The starting design is a 125-residue nanobody that sits against a bacterial FHA domain-containing protein, with its CDR3 loop running along one of the target's strands and CDR2 lending support from the side.

The target sequence is: MGAIQVLSGAAAGRTLDLNKDLTTIGKSGGDVAVVTRRPGGYYLTPVEGKPPMLNGRPMDAQAQPLCDHDIVEMAGVRLEFYLKA

The starting nanobody is: QVQLQESGGGLVQAGGSLRLSCAASGRTSSLAAVGWFRQAPGKEREFVATIELGSGSAYYTDSVKGRFTISRDNAKNTVYLQMNSLKPDDTAVYYCAASTVIPLRFEKEDSYDYWGQGTQVTVSS

Predicted structure:
Amino acid sequence: MGAIQVLSGAAAGRTLDLNKDLTTIGKSGGDVAVVTRRPGGYYLTPVEGKPPMLNGRPMDAQAQPLCDHDIVEMAGVRLEFYLKA
Amino acid sequence: QVQLQESGGGLVQAGGSLRLSCAASGRTSSLAAVGWFRQAPGKEREFVATIELGSGSAYYTDSVKGRFTISRDNAKNTVYLQMNSLKPDDTAVYYCAASTVIPLRFEKEDSYDYWGQGTQVTVSS
């Protein structure tokens, strides 16, 4: 089961369980991405605005697999994706 | 395509309690988070609390922690703000706000797509 922890900003320490097939995060009308749960794992897809940084590299428009402990930066905050036991 | 309606405001003595309700209607399945902001006379609107509708996780501004509790009833499409130990400084118009994405900066007004008309809370000394 995948989750996201917020690492920076007012929400630092907050965790978000990825228990839906689609989880849309960000800032409506601004920078938006979706996390999809697929049989092969979790994928991050930019939807609108500035693409996220994934492990320090800007994403293009394509979905990218999320690996345990990946770092995502978007909408002014840093996030960690991780797999729960 | 979502409408928010606040209720439960009123006049209360310091130390008292009120429960605000925010009823959502329309395309409520698109909502991911609901929050409360407040605006006292002559001041800018400020963040109070927010709840993620899926997880039930709640976040509060420091001045209300331990006194206010935000909760949800997804079957009724309603979010509540239980306000205890009210102080005159809590006097404000309280606004319900909703977002179709899970806001990463939940304290910012521009993270929310839909807003109610506000309900007055007055705490007398």

Residues are numbered sequentially along each chain, not by an antibody scheme. Every structure and outcome here comes from computed predictions of the interface, not from measurement.

In CDR3, Ile102 and Leu104 form backbone-to-backbone hydrogen bonds with the target, the first with Thr24 and Gly26 and the second with Gly26. Their side chains, along with that of Val101, pack against the surrounding surface. Two salt bridges flank this core, joining binder Glu52 to target Arg14 and binder Asp110 to target Lys27. Each step mutates the parent sequence, meaning the best design so far, and is judged against it.

What happens when S57T in CDR2 is combined with P103L in CDR3? The predicted effect is strongly negative. In the parent sequence, Ser57 has no lasting contact with the target, while the backbone of Pro103 accepts a hydrogen bond from target Arg14. The variant cannot be placed reliably on the target, and this step alone cannot say which mutation is responsible. Neither is kept.

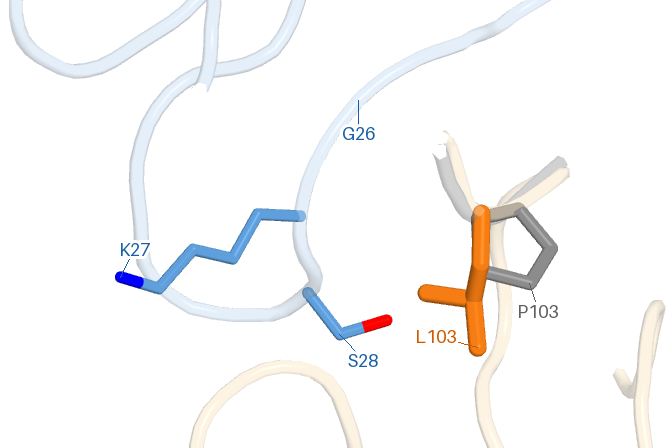
P103L is shown with target Gly26, Lys27 and Ser28, with the old side chain in gray, the new one in orange and the target's residues in blue. Only one of the repeated predictions is pictured each time, with dashes for its possible hydrogen bonds; a bond that most other predictions lack is treated as absent in the text.

How does the design respond to L104F in CDR3? This mutation is predicted to impair binding severely. Leu104 nestles among target Ile25, Gly26, Met74, Val77 and Leu79, a largely hydrophobic patch. With phenylalanine, no dependable arrangement of the complex emerges. A rigid aromatic ring may be too large for a space that suits leucine, which stays.

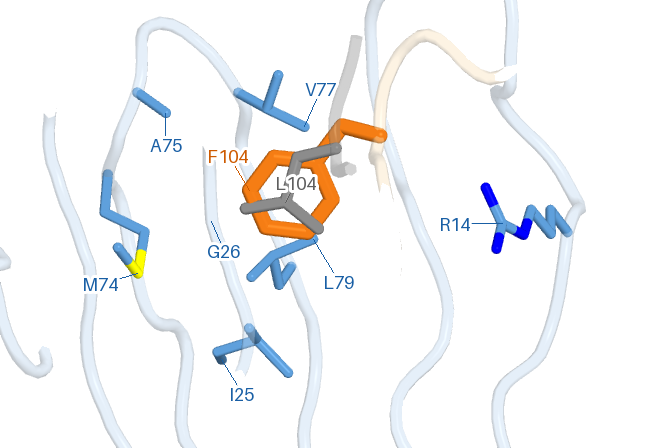
L104F is shown among target residues including Ile25, Met74, Val77 and Leu79.

What about D113G, which removes a side chain late in CDR3? The predicted effect is neutral. Asp113 hydrogen-bonds to target Ser28, whereas glycine only grazes it. The bond seems to contribute little, perhaps because water can satisfy these polar groups about as well. The parent sequence is unchanged.

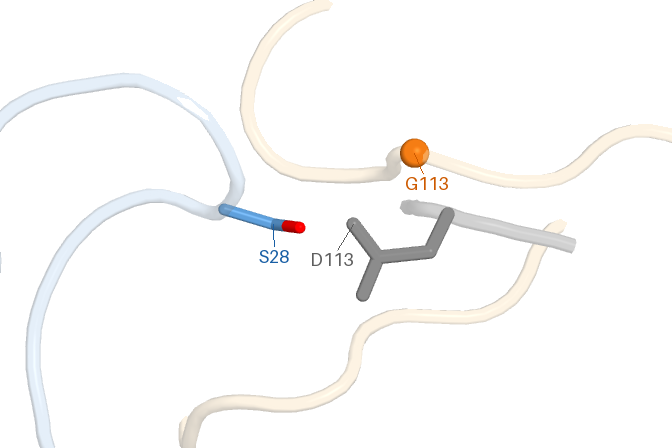
D113G is shown beside target Ser28.

How do P103R and L104F fare together in the middle of CDR3? They are predicted to diminish binding sharply, and both are dropped. The original pair supplies backbone bonds to target Arg14 and Gly26 as well as the hydrophobic packing, while the variant has no trustworthy placement. L104F was already very damaging alone, so all we learn about arginine is that it offers no rescue.

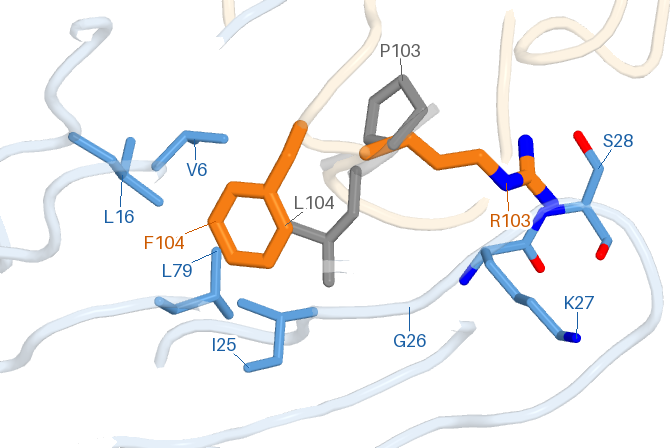
P103R and L104F are shown with target residues including Leu16, Ile25, Gly26 and Leu79.

What does S99K do near the start of CDR3? Its predicted effect is strongly negative. Ser99 only brushes target Ser28, yet with lysine the binding arrangement becomes uncertain. That faint contact does not explain the loss, though a long, positive side chain might crowd the loop or be repelled by nearby target Lys27. Serine remains.

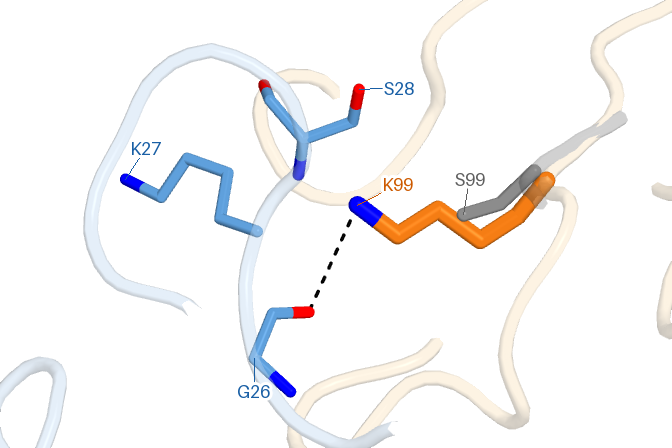
S99K is shown near target Gly26, Lys27 and Ser28.

And P103L on its own? It is predicted to impair binding heavily, so it needs no help from S57T to do damage. Again there is no reliable complex to inspect. Leucine could in principle make the same backbone bond to target Arg14, which suggests that proline matters for the shape its ring imposes on CDR3. Pro103 is retained.

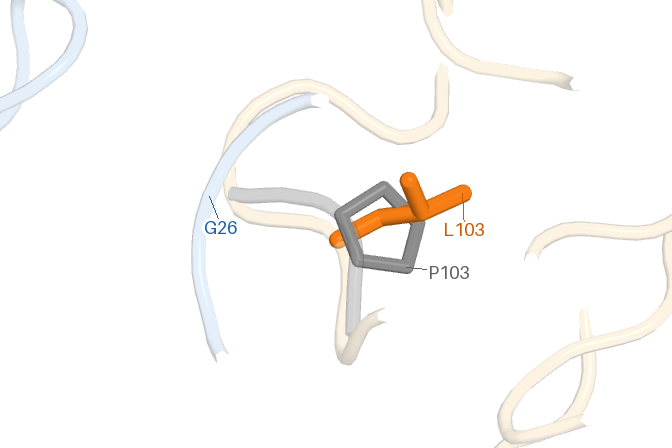
P103L is shown next to target Gly26.

What comes of removing a CDR3 charge with E109A? Predicted binding is essentially unchanged. Neither glutamate nor alanine keeps a contact with the target, so this side chain appears dispensable to the interface. With nothing gained, the parent sequence keeps Glu109.

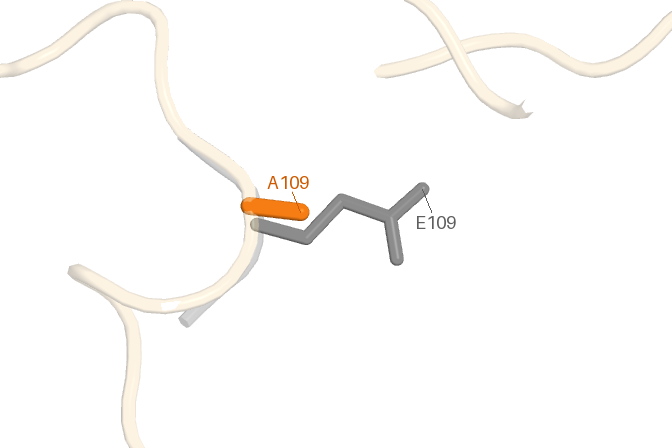
E109A is shown with no target residue close enough to draw.

How does CDR3 take P103I together with E109G? The pair is predicted to diminish binding and is set aside. Ile103 preserves the backbone bond to target Arg14, and position 109 still has no steady partner, so the contacts leave the decline unexplained. Since alanine was tolerated at 109, losing the proline is the likelier cause, although glycine could also loosen the loop.

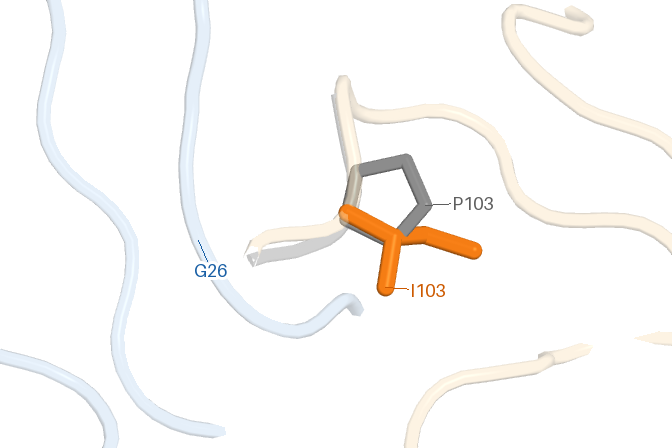
P103I is shown next to target Gly26.

What if CDR2 carries Y59R? The predicted effect is large and negative. Tyr59 lies against target Arg14, and the arginine variant finds no convincing position on the target. An aromatic ring is a good partner for arginine's flat, charged tip, while a second positive charge plausibly is not. Tyrosine stays.

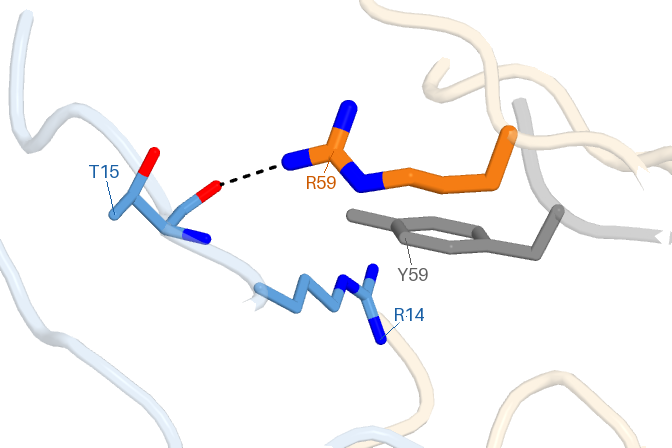
Y59R is shown with target Arg14 and Thr15.

What does G54D do in the same loop? It is predicted to improve binding. Gly54 has no steady contact, but aspartate forms a salt bridge with target Lys20. The gain probably comes from this added charge pair, which gives CDR2 another point of attachment. G54D joins the parent sequence.

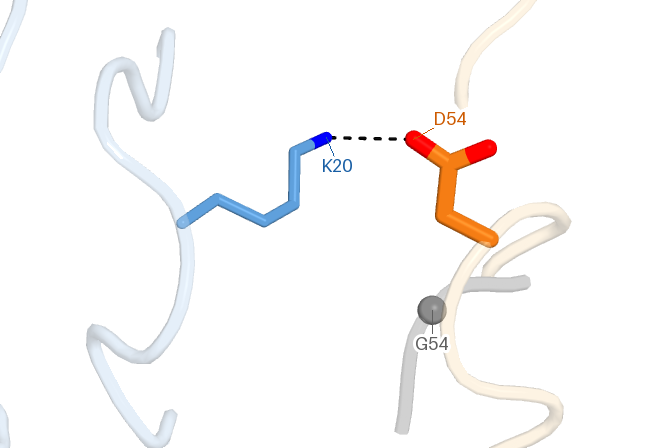
G54D is shown beside target Lys20.

How does V101I, one extra carbon in CDR3, compare with this new parent sequence? The predicted effect is negative. Val101 now rests against target residues Thr24 through Ser28, plus Val32. Isoleucine loses target Ile25 and Val32, and binder Thr100 loses a hydrogen bond to target Ser28. The fit seems tight enough that a little more bulk displaces the loop, so valine is kept.

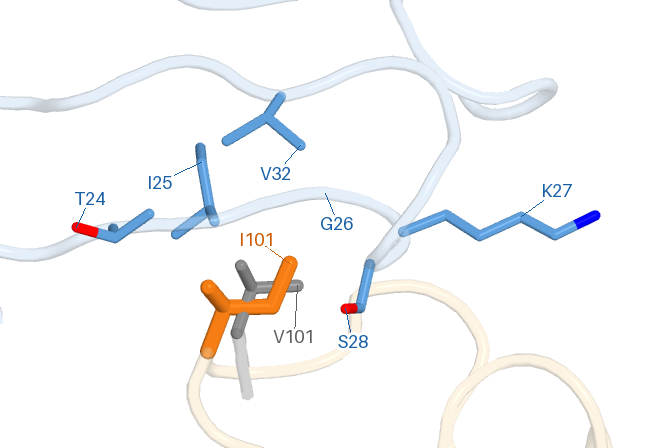
V101I is shown with target Thr24 through Ser28 and Val32.

What about S99M and V101F together in CDR3? They are predicted to impair binding greatly, and neither is adopted. Ser99's light touch on target Ser28 and Val101's broad packing give way to a complex too uncertain to read. Crowding would fit the earlier results with larger residues at both positions, but the two contributions cannot be separated.

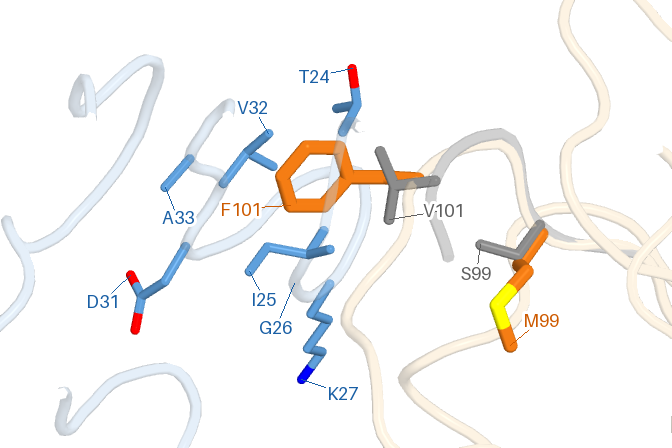
S99M and V101F are laid onto the earlier design's pose, near target residues including Thr24, Ile25, Lys27 and Val32.

What follows from I102Y in the center of CDR3? This mutation is predicted to diminish binding. Tyrosine keeps isoleucine's backbone bonds and its contact with target Leu16, and even adds packing against target Thr23 and Ile25. However, neighboring binder Val101 loses its hold on target Ile25 and Val32. The ring apparently makes room for itself at its neighbor's expense, and Ile102 stays.

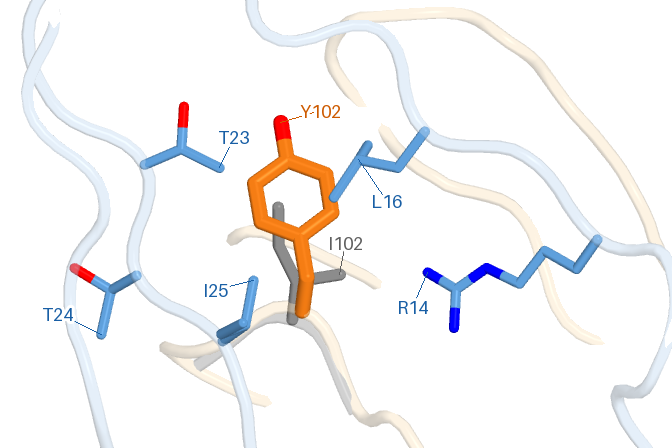
I102Y is shown with target Arg14, Leu16, Thr23, Thr24 and Ile25.

What happens with F106P, farther along CDR3? It is predicted to boost binding substantially. Proline touches the same target residues as phenylalanine, Ala11 and Arg14. The new contacts come from binder Tyr59, which gains a hydrogen bond to the backbone of target Ala10 and packs against Ala11. A compact, rigid residue may let CDR2 settle closer to this target loop. F106P is carried forward alongside G54D.

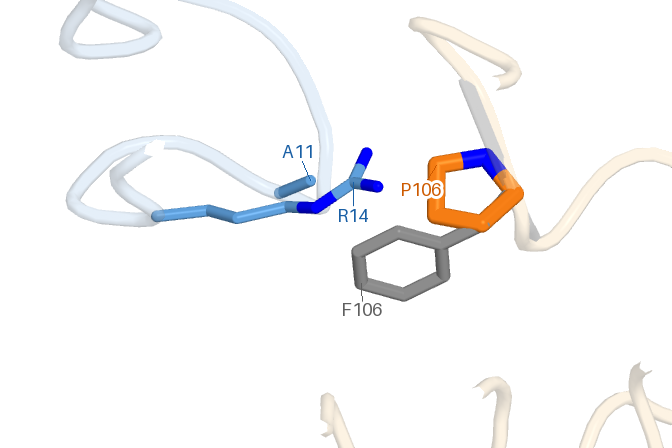
F106P is shown with target Ala11 and Arg14.

How does R105N fare next door? It leaves predicted binding about where it was. Arg105 leans on target Val77, while asparagine instead hydrogen-bonds to the backbone of target Ala75. The trade looks roughly even, and the parent sequence keeps arginine.

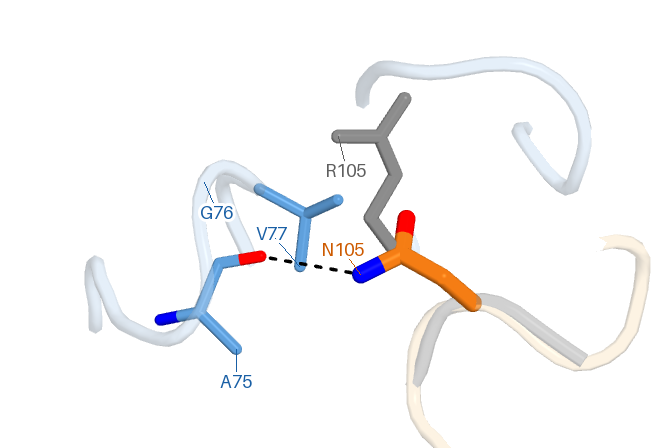
R105N is shown near target Ala75, Gly76 and Val77.

What does pairing S57G in CDR2 with T100P in CDR3 do? The predicted effect is positive, and both mutations enter the parent sequence. Position 57 has no consistent target contact before or after, while position 100 exchanges a hydrogen bond to target Ser28 for packing against it. Proline may steady CDR3 in its bound shape, or glycine may ease the CDR2 turn. Neither is tested alone, so the credit belongs to the pair.

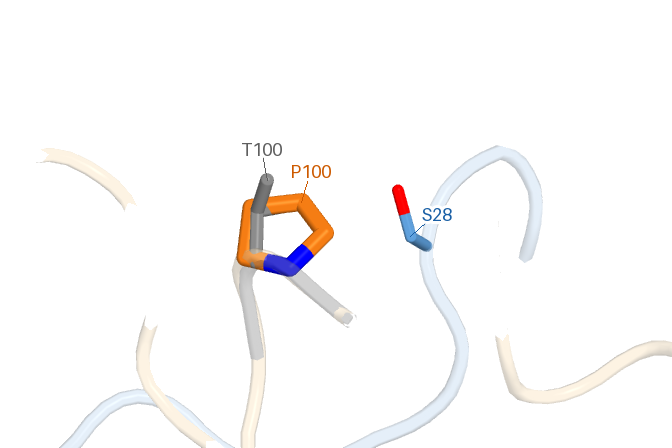
T100P is shown beside target Ser28.

What if CDR3 now takes P100Y and P106E? Together they are predicted to diminish binding markedly, so both prolines stay. Tyr100 only skims target Ser28. Glu106 gains a salt bridge to target Arg14 but loses Ala11, and binder Tyr59 gives up target Ala10 and Ala11 for a hydrogen bond to the backbone of Thr15. The new polar contacts seem a poor exchange for the earlier close fit, though either mutation could drive the loss.

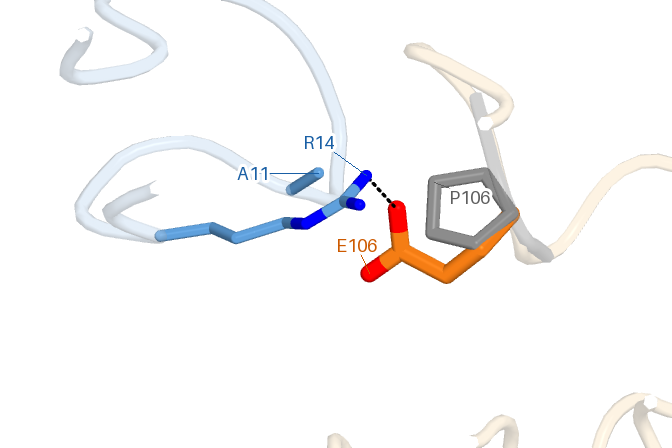
P106E is shown with target Ala11 and Arg14.

How does Y59R behave in the current parent sequence? Once more, the predicted effect is strongly negative, and tyrosine is retained. This time the complex can be read: like tyrosine, arginine bonds to the backbone of target Ala10 and packs against Ala11 and Arg14. Elsewhere, binder Leu104 loses target Val77 and binder Pro106 loses target Ala11. Placing a positive charge beside target Arg14 may unsettle the wider interface even when the local contacts survive.

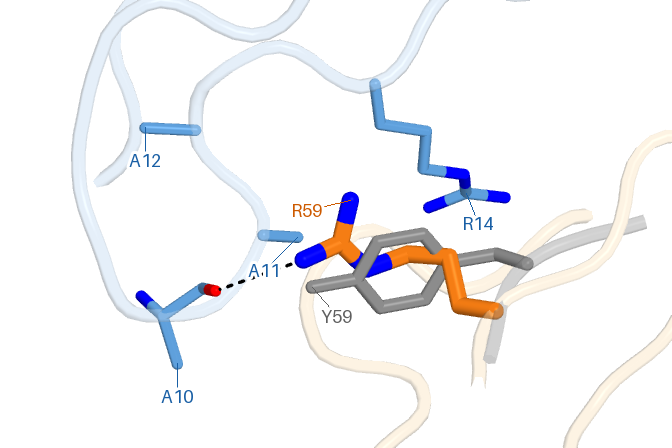
Y59R is shown with target Ala10, Ala11, Ala12 and Arg14.

The best design overall carries G54D, S57G, T100P and F106P. Together these mutations are predicted to improve binding greatly over the start, and the interface is modelled with confidence.

Its sequence is: QVQLQESGGGLVQAGGSLRLSCAASGRTSSLAAVGWFRQAPGKEREFVATIELDSGGAYYTDSVKGRFTISRDNAKNTVYLQMNSLKPDDTAVYYCAASPVIPLRPEKEDSYDYWGQGTQVTVSS

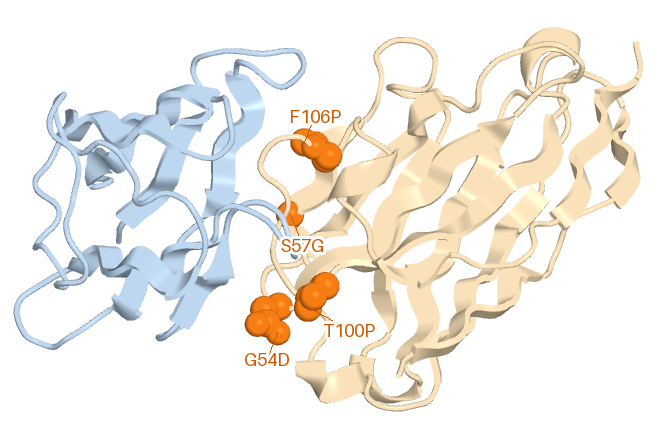
The whole final complex is shown with the target in pale blue, the binder in pale orange and the side chains that differ from the start as orange spheres.

For this target, the predictions favor a CDR3 that pairs its backbone with target Thr24 and Gly26 and presents closely fitted aliphatic side chains. On the binder, that means valine at 101, isoleucine at 102 and leucine at 104, the last facing the target's hydrophobic patch around Met74, Val77 and Leu79. Proline is preferred at 103 and 106, probably for its shape, while Pro100 and Gly57 are supported only as a pair.

Around that core, the predictions favor tyrosine at binder position 59, against target Ala10, Ala11 and Arg14, and acidic residues facing the target's positive charges. Binder Glu52 and Asp110, neither of them varied, keep their salt bridges to target Arg14 and Lys27. Binder Asp54 meets target Lys20, although the final model shows packing there rather than a salt bridge. Binder positions 105, 109 and 113 each tolerate the single substitution tried. The changes to avoid are extra bulk at 99, 101, 102 or 104, loss of the proline at 103, and arginine at 59.